Nanobody design against the Ligilactobacillus DUF2969 domain-containing protein

Target sequence: MSKKTKTIELVEDEKVINGVTVAELKLGEKSLGTVEPEDDKFTASLPDGEKFSVKSHSEAVNILISHYHLHS

Starting nanobody, numbered sequentially along the chain: EVQLVESGGGLVQPGRSLTLSCAASGFTVSTNVMGWYRQAPGKQRELVALIEGGGTEYADSVKGRFTISRDNAKNSIYLQMNSLRPEDTALYYCAKALYFPIGDYVYVVKYWGQGTQVTVSS

Structure prediction before any mutation:
């Protein structure tokens, strides 16, 4: 049976930081980081300040979630 | 930029019907998991209905009374609410959901609209 998957609900809220709209990914009050759109790419920013540039929003979100999953 | 704009809320008597609308921009509703959630005062936000290409899902408390639907031409989803009860009183949110399976977990990321108030009172 493959029904033992646990579901974790996250919320993505928009923020405006210095005139730039970014998405913040949260589990309750805990921030997993932000995603900033930049023309033809997206920047994922982890809570520790590390940044990754990727081609899509989904890839950026996956980075934030994967980091949280591995360090929690 | 993703936007979700809910409308159609209001004050209605028990037993009456109401239709909520959610207009989406910045993405295509038909290729995403979309849903309606609600939050009553002093309570947690709870799922009401989901729609995706593979079907629909409803909370037990609204099954048989509420129907979620999608209009791809208008890039919109709707919630038809029949036989309304006082316990349906809440702020109703449209939501887009993305799913990220990692290991034994599925992470669900939600993006919310501002909400539309539904009040069911005598």
């Amino acid at each position: 049976m493959s029904k033992k998957t646990k579901t974790i609900e996250l919320v993505e809220d928009e923020k405006v930081i210095n005139g730039v709209t970014v998405a913040e990914l949260k589990l309750g009050e805990k921030s997993l980081g932000t995603v900033e759109p930049e023309d033809d790419k997206f920047t994922a920013s982890l809570p520790d300040g590390e940044k990754f540039s990727v081609k899509s929003h989904s890839e950026a979100v996956n980075i934030l979630i994967s980091h949280y999953h591995l360090h929690s | 930029e993703v936007q979700l704009v809910e409308s159609g809320g209001g004050l209605v008597q028990p037993g009456r019907s109401l239709t909520l609308s959610c207009a989406a921009s910045g993405f295509t509703v038909s290729t995403n998991v979309m849903g309606w959630y609600r939050q009553a005062p002093g309570k947690q936000r709870e799922l009401v209905a989901l729609i995706e290409g593979g079907g629909t899902e409803y909370a037990d408390s609204v099954k048989g009374r509420f129907t979620i639907s999608r209009d791809n031409a208008k890039n919109s989803i709707y919630l038809q609410m029949n036989s309304l009860r006082p316990e349906d009183t809440a702020l109703y949110y449209c939501a887009k959901a993305l799913y990220f399976p990692i290991g034994d977990y599925v992470y669900v990321v939600k993006y919310w609209g501002q909400g539309t108030q539904v009040t069911v009172s005598s």

All structures and binding effects here are computed rather than measured, and would need confirming by experiment.

Round 1. Y105→R + Y111→D changes two tyrosines in the binder's CDR3 loop, one packing on target K6, I8 and H69, the other grazing E12 and E14. The pair weakens predicted affinity. No reliable pose emerges, so lost aromatic packing is only a possible cause.

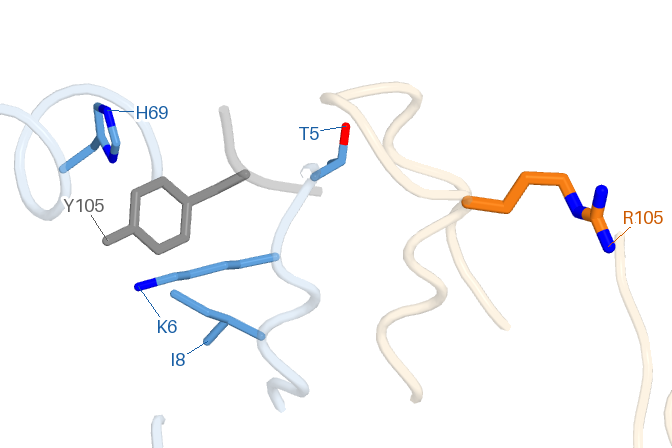
Y105→R overlaid on the earlier pose, with the old side chain gray, the new one orange and target T5, K6, I8 and H69 blue. Dashes in these pictures mark polar contacts in a single prediction; the text follows the consensus of the predictions, so the two can differ.

Round 2. Consider D104→P + V108→L, where the binder's backbone hydrogen-bonds to that of target K6 (from D104) and I8 and L10 (from V108). Relative to the parent sequence, modelled affinity is sharply lowered. The binder cannot be placed with confidence; proline may distort the strand pairing, or leucine may fit poorly.

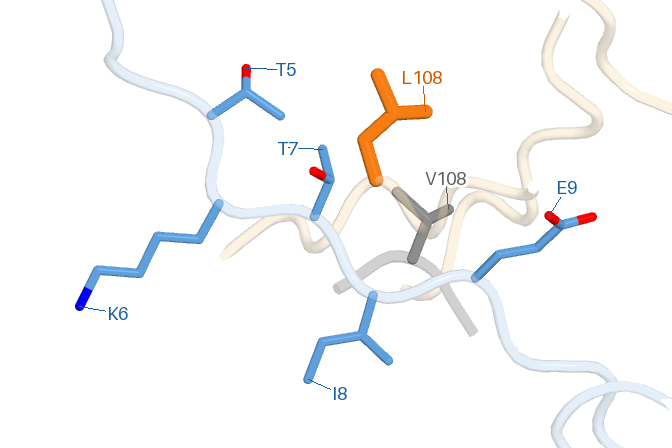
V108→L beside target T7, I8 and E9.

Round 3. V33→A + V109→L alters a CDR1 valine with no steady target contact and a CDR3 valine resting on target L10 and L25. For this variant, predicted binding strength grows greatly, and it becomes the parent sequence. L109 keeps both contacts and adds target V11 and E12, while binder V108 gains target T7. The longer side chain probably fills the site better, though A33 may contribute indirectly.

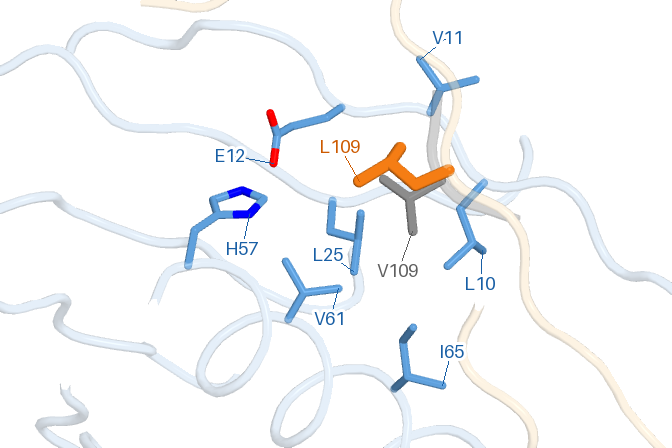
V109→L among target L10, V11, E12 and L25.

Round 4. Y107→F + K110→V replaces a lysine now only brushing target E9 and a tyrosine that packs on target I8, L10, I65, Y68 and H69, hydrogen-bonding to the last. The changes greatly weaken computed affinity. F107 loses only H69, and V110 has no steady partner. The missing hydroxyl is a likely cause, although the lysine's charge goes too.

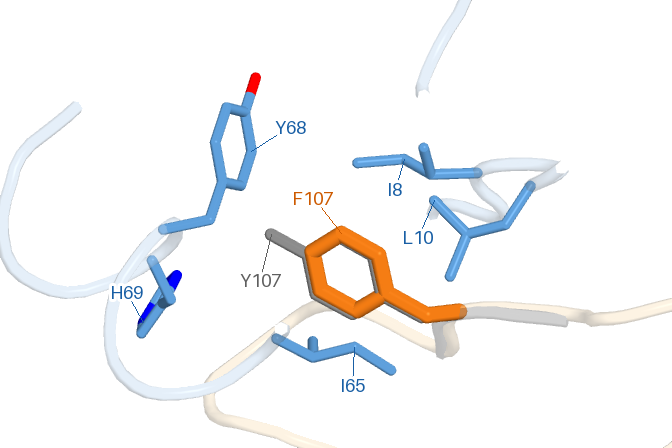
Y107→F with target I8, L10, I65, Y68 and H69.

Round 5. Consider Y107→V + L109→W, which changes that same tyrosine and the leucine lying against target L10, V11, E12 and L25. Expected affinity falls far below the parent's. No dependable pose results; valine may be too short for its site, and tryptophan too bulky.

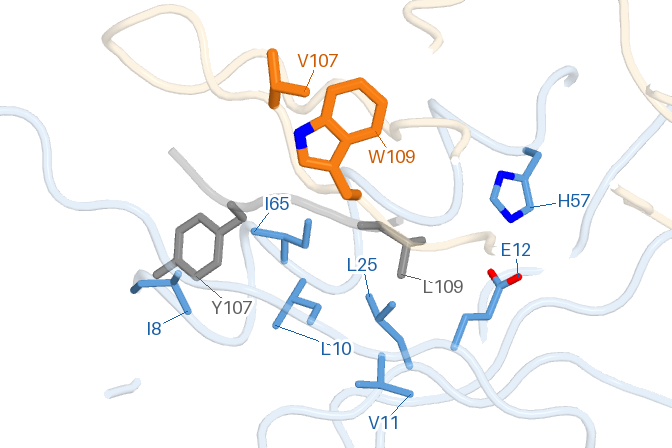
Y107→V + L109→W overlaid on the earlier pose, near target I8, L10, L25 and I65.

Round 6. I102→F + L109→T replaces an isoleucine on target helix residues I65 and H69, and the leucine spanning target L10 to E12 and L25. Predicted binding strength shrinks greatly. The binder's placement is uncertain, but the ring could crowd the helix, and threonine offers less hydrophobic surface.

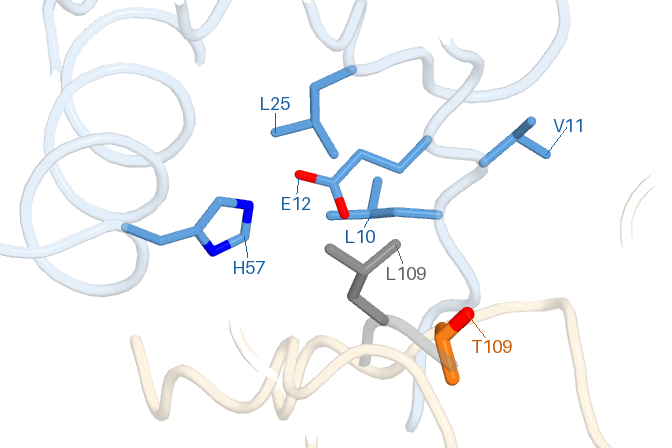
L109→T beside target L10, V11, E12 and L25.

Round 7. In L98→N + I102→S, the old leucine skims target H57 and S58, and the isoleucine meets I65 and H69. The pair severely weakens modelled affinity. There is no trustworthy pose, though small polar side chains plausibly cover the helix's hydrophobic face poorly.

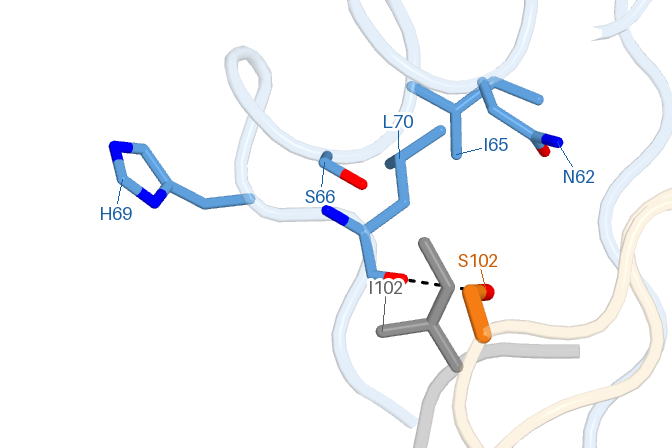
I102→S near target I65, S66 and H69.

Round 8. Take F100→N + D104→W. F100 covers target S58, V61, N62 and I65, while D104 forms a salt bridge with target K3 and a backbone bond with K6. Predicted affinity is much lowered. No clear pose forms, and losing either the aromatic cover or the charge pair could be responsible.

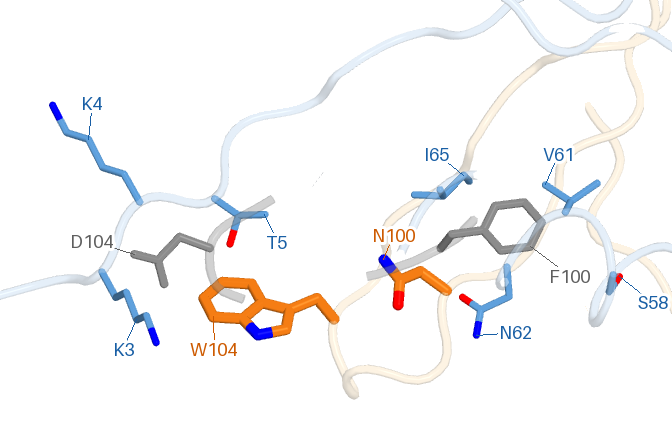
F100→N + D104→W overlaid on the earlier pose, with target K3, V61, N62 and I65.

Round 9. V106→T + K110→F changes the lysine grazing target E9 and a valine that touches target T5 and pairs with the K6 and I8 backbone. Computed binding strength persists at about the same level, and the parent sequence stays. T106 keeps the pairing and hydrogen-bonds to T5, while binder F110 and V108 pack against E9. These gains may be offset as binder Y107 and Y111 lose packing on target H69 and E12, respectively.

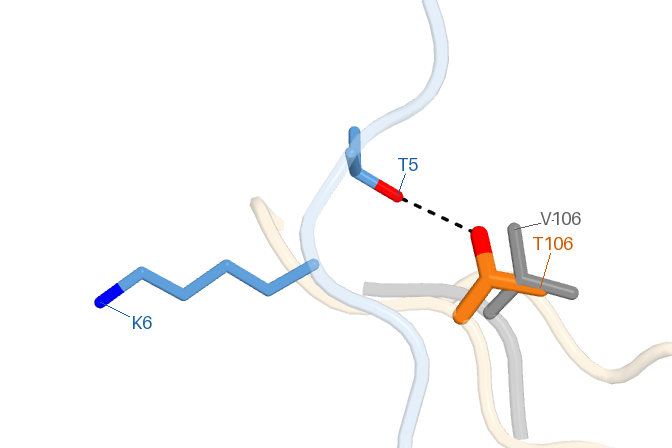
V106→T beside target T5 and K6.

Round 10. L98→F + F100→L swaps a leucine at the edge of target H57 and S58 with the phenylalanine over S58, V61, N62 and I65. The swap greatly weakens predicted affinity. F98 reaches S58, V61 and I65, but L100 retains only I65, and binder Y107 loses its packing on target H69. Despite added contacts at target E9 and L10, a ring at 98 apparently cannot replace one at 100.

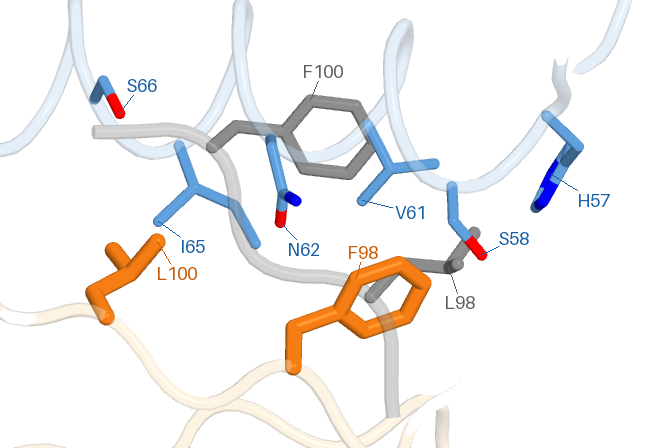
L98→F + F100→L with the old binder laid onto the new pose, along target S58, V61, N62 and I65.

Round 11. Consider D104→E + Y111→K. In the parent, D104 binds target K3 and the K6 backbone, and Y111 hydrogen-bonds to target E12 and H57. Modelled affinity is lowered. E104 keeps the backbone bond but not the salt bridge, K111 hardly reaches E12, and binder Y107 stops packing on target H69. The lost polar contacts probably contribute.

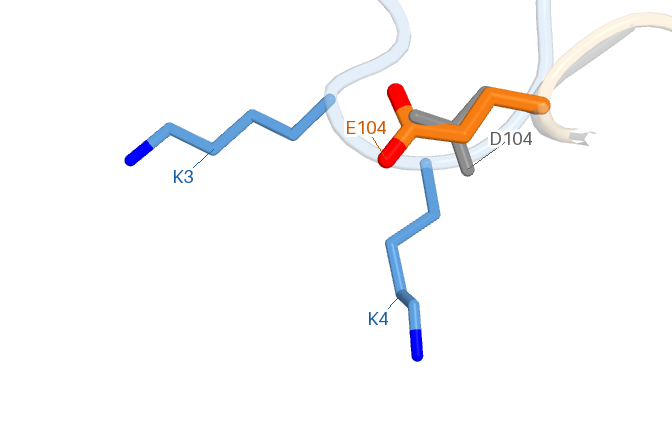
D104→E near target K3 and K4.

Round 12. Y107→R + L109→Q replaces two residues that share target L10, the tyrosine also reaching I8 and the helix, the leucine L25. For this variant, expected binding strength shrinks sharply. No pose is convincing, perhaps because burying charged or polar groups on this hydrophobic surface is costly.

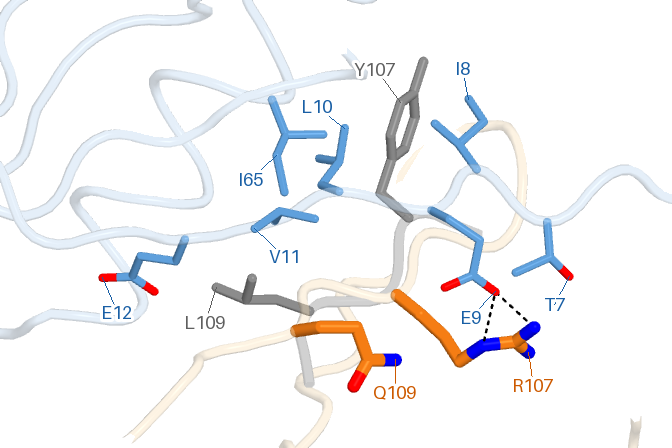
Y107→R + L109→Q with target I8, L10, E12 and I65.

Round 13. I102→F + D104→P changes the isoleucine against target I65 and H69 and the aspartate bound to K3 and K6. Together they greatly weaken predicted affinity. The pose is unresolved; extra bulk or a constrained backbone may disturb this stretch of CDR3.

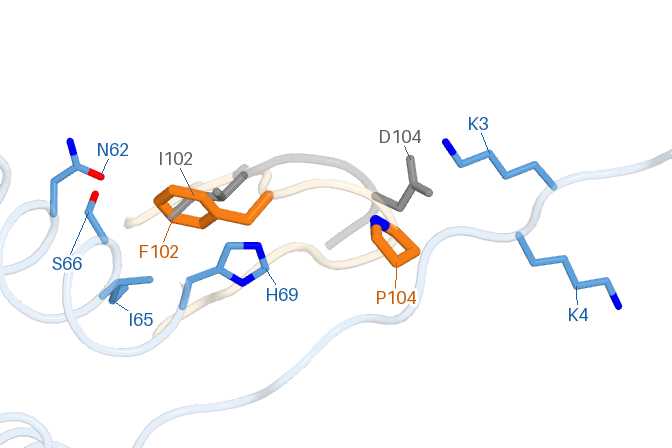
I102→F + D104→P near target K3, I65 and H69.

Round 14. Consider A97→I + K110→R, where the alanine has no steady target contact and the lysine only brushes target E9. Computed affinity is raised, and both changes join the parent sequence. R110 forms a salt bridge with E9, although binder F100 loses target S58. Arginine's reach may help, or I97, still without a steady contact, may support the loop.

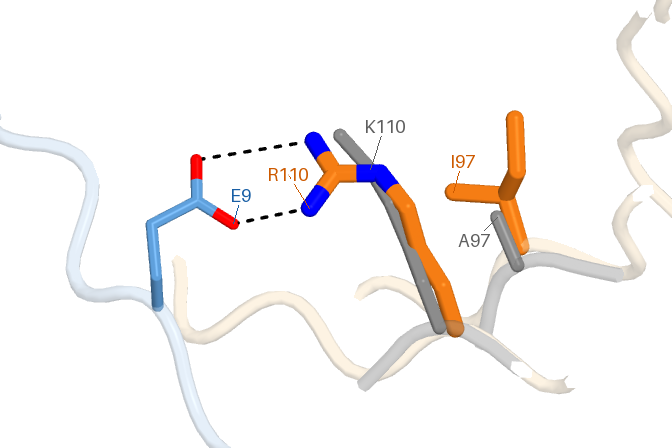
A97→I + K110→R with target E9.

Round 15. F100→L + R110→K replaces the ring on target V61, N62 and I65 and the arginine paired with E9. Predicted binding strength shrinks. L100 loses V61, and binder I102 loses I65. Since K110 keeps the salt bridge, thinner helix packing seems the likelier cause.

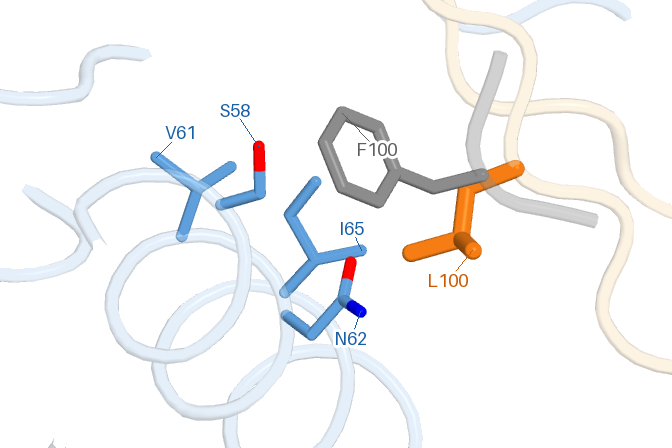
F100→L against target S58, V61, N62 and I65.

Round 16. V106→N + Y107→I alters the valine on target T5 and the tyrosine linking target I8 and L10 to I65, Y68 and H69. The pair weakens modelled affinity. N106 keeps its backbone bonds but leaves T5, and I107 touches only target L10, L27 and I65. Binder L109 also loses target L25, and R110 its salt bridge, suggesting that the strand shifts.

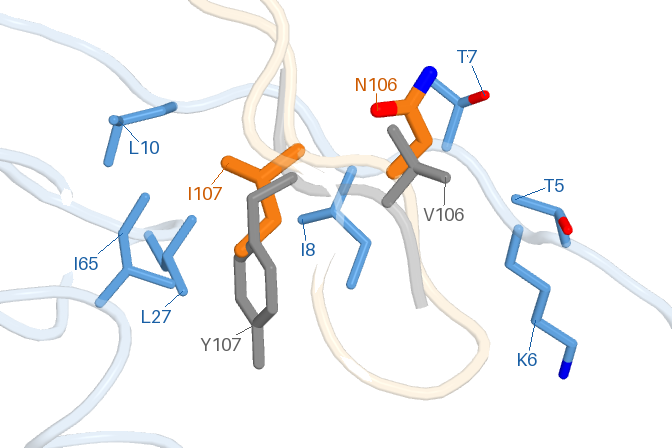
V106→N + Y107→I among target T5, L10, L27 and I65.

Round 17. Take Y105→R + Y107→I, replacing two tyrosines that both contact target I8 and H69. Relative to the parent, predicted affinity is lowered. R105 holds target K6 and I8, and I107 meets L10, L27 and I65, but neither reaches H69. That loss may explain the drop, along with broken contacts at target L25 and E9.

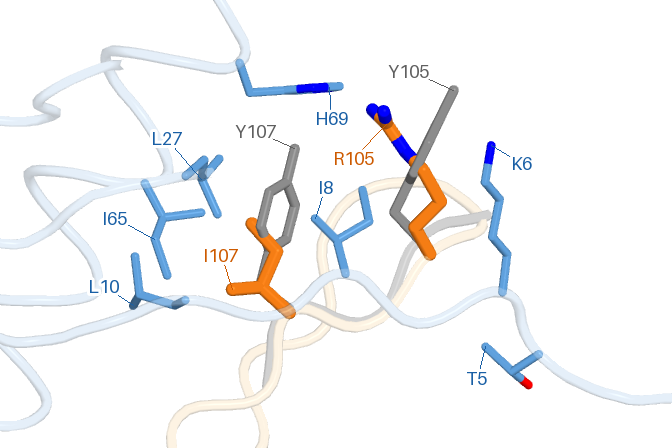
Y105→R + Y107→I with target K6, I8, L10, L27 and H69.

Round 18. D104→P + L109→T changes the backbone partner of target K6 and the leucine covering target L10, V11, E12 and L25. For this variant, expected binding strength shrinks. P104 merely grazes target H69 and T109 target E12, while binder Y111 loses its hydrogen bonds to E12 and H57. Both ends of the paired strand appear to loosen.

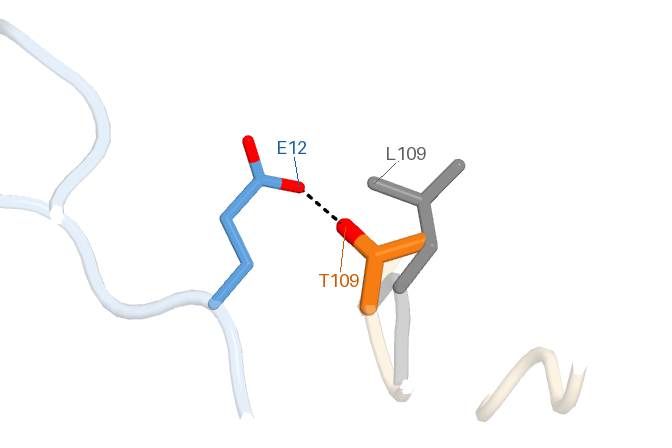
L109→T near target E12, with the old binder laid onto the new pose.

The best design comes from round 14 and carries V33→A + A97→I + V109→L + K110→R. It is predicted to bind far better than the start, with a confidently modelled interface.

Final sequence: EVQLVESGGGLVQPGRSLTLSCAASGFTVSTNAMGWYRQAPGKQRELVALIEGGGTEYADSVKGRFTISRDNAKNSIYLQMNSLRPEDTALYYCAKILYFPIGDYVYVLRYWGQGTQVTVSS

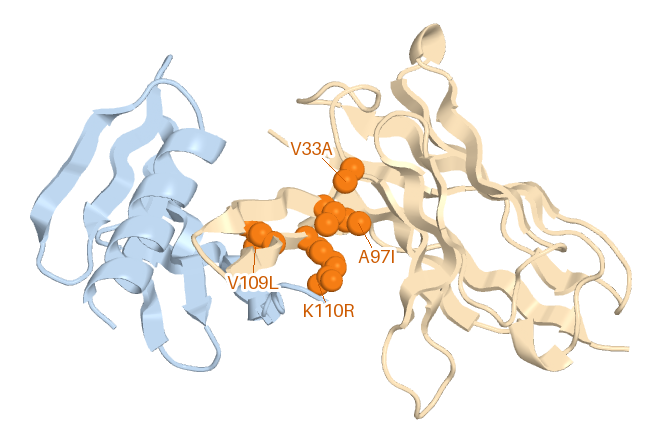
The final complex, with the target pale blue, the binder pale orange and the changed side chains as orange spheres.

The predictions favor a CDR3 that pairs with the backbone of target K6, I8 and L10 through binder positions 104, 106 and 108 while covering the neighboring helix. On the binder, they favor tyrosine at 107 to span strand and helix and hydrogen-bond to target H69, aromatic rings at 100 and 105, and medium-sized aliphatic side chains at 102 (isoleucine) and 109 (leucine). Around that core, they favor aspartate at 104, a positive charge at 110 facing target E9, and tyrosine at 111 for target E12 and H57. Threonine at 106 together with phenylalanine at 110 is tolerated.

Every change comes paired with another, so preferences at single positions remain inferences. With that limit, the predictions argue against proline at binder position 104, polar side chains at 100, 102 or 109, larger rings in place of I102 or L109, a smaller residue at 100, and any of the tested replacements for Y107.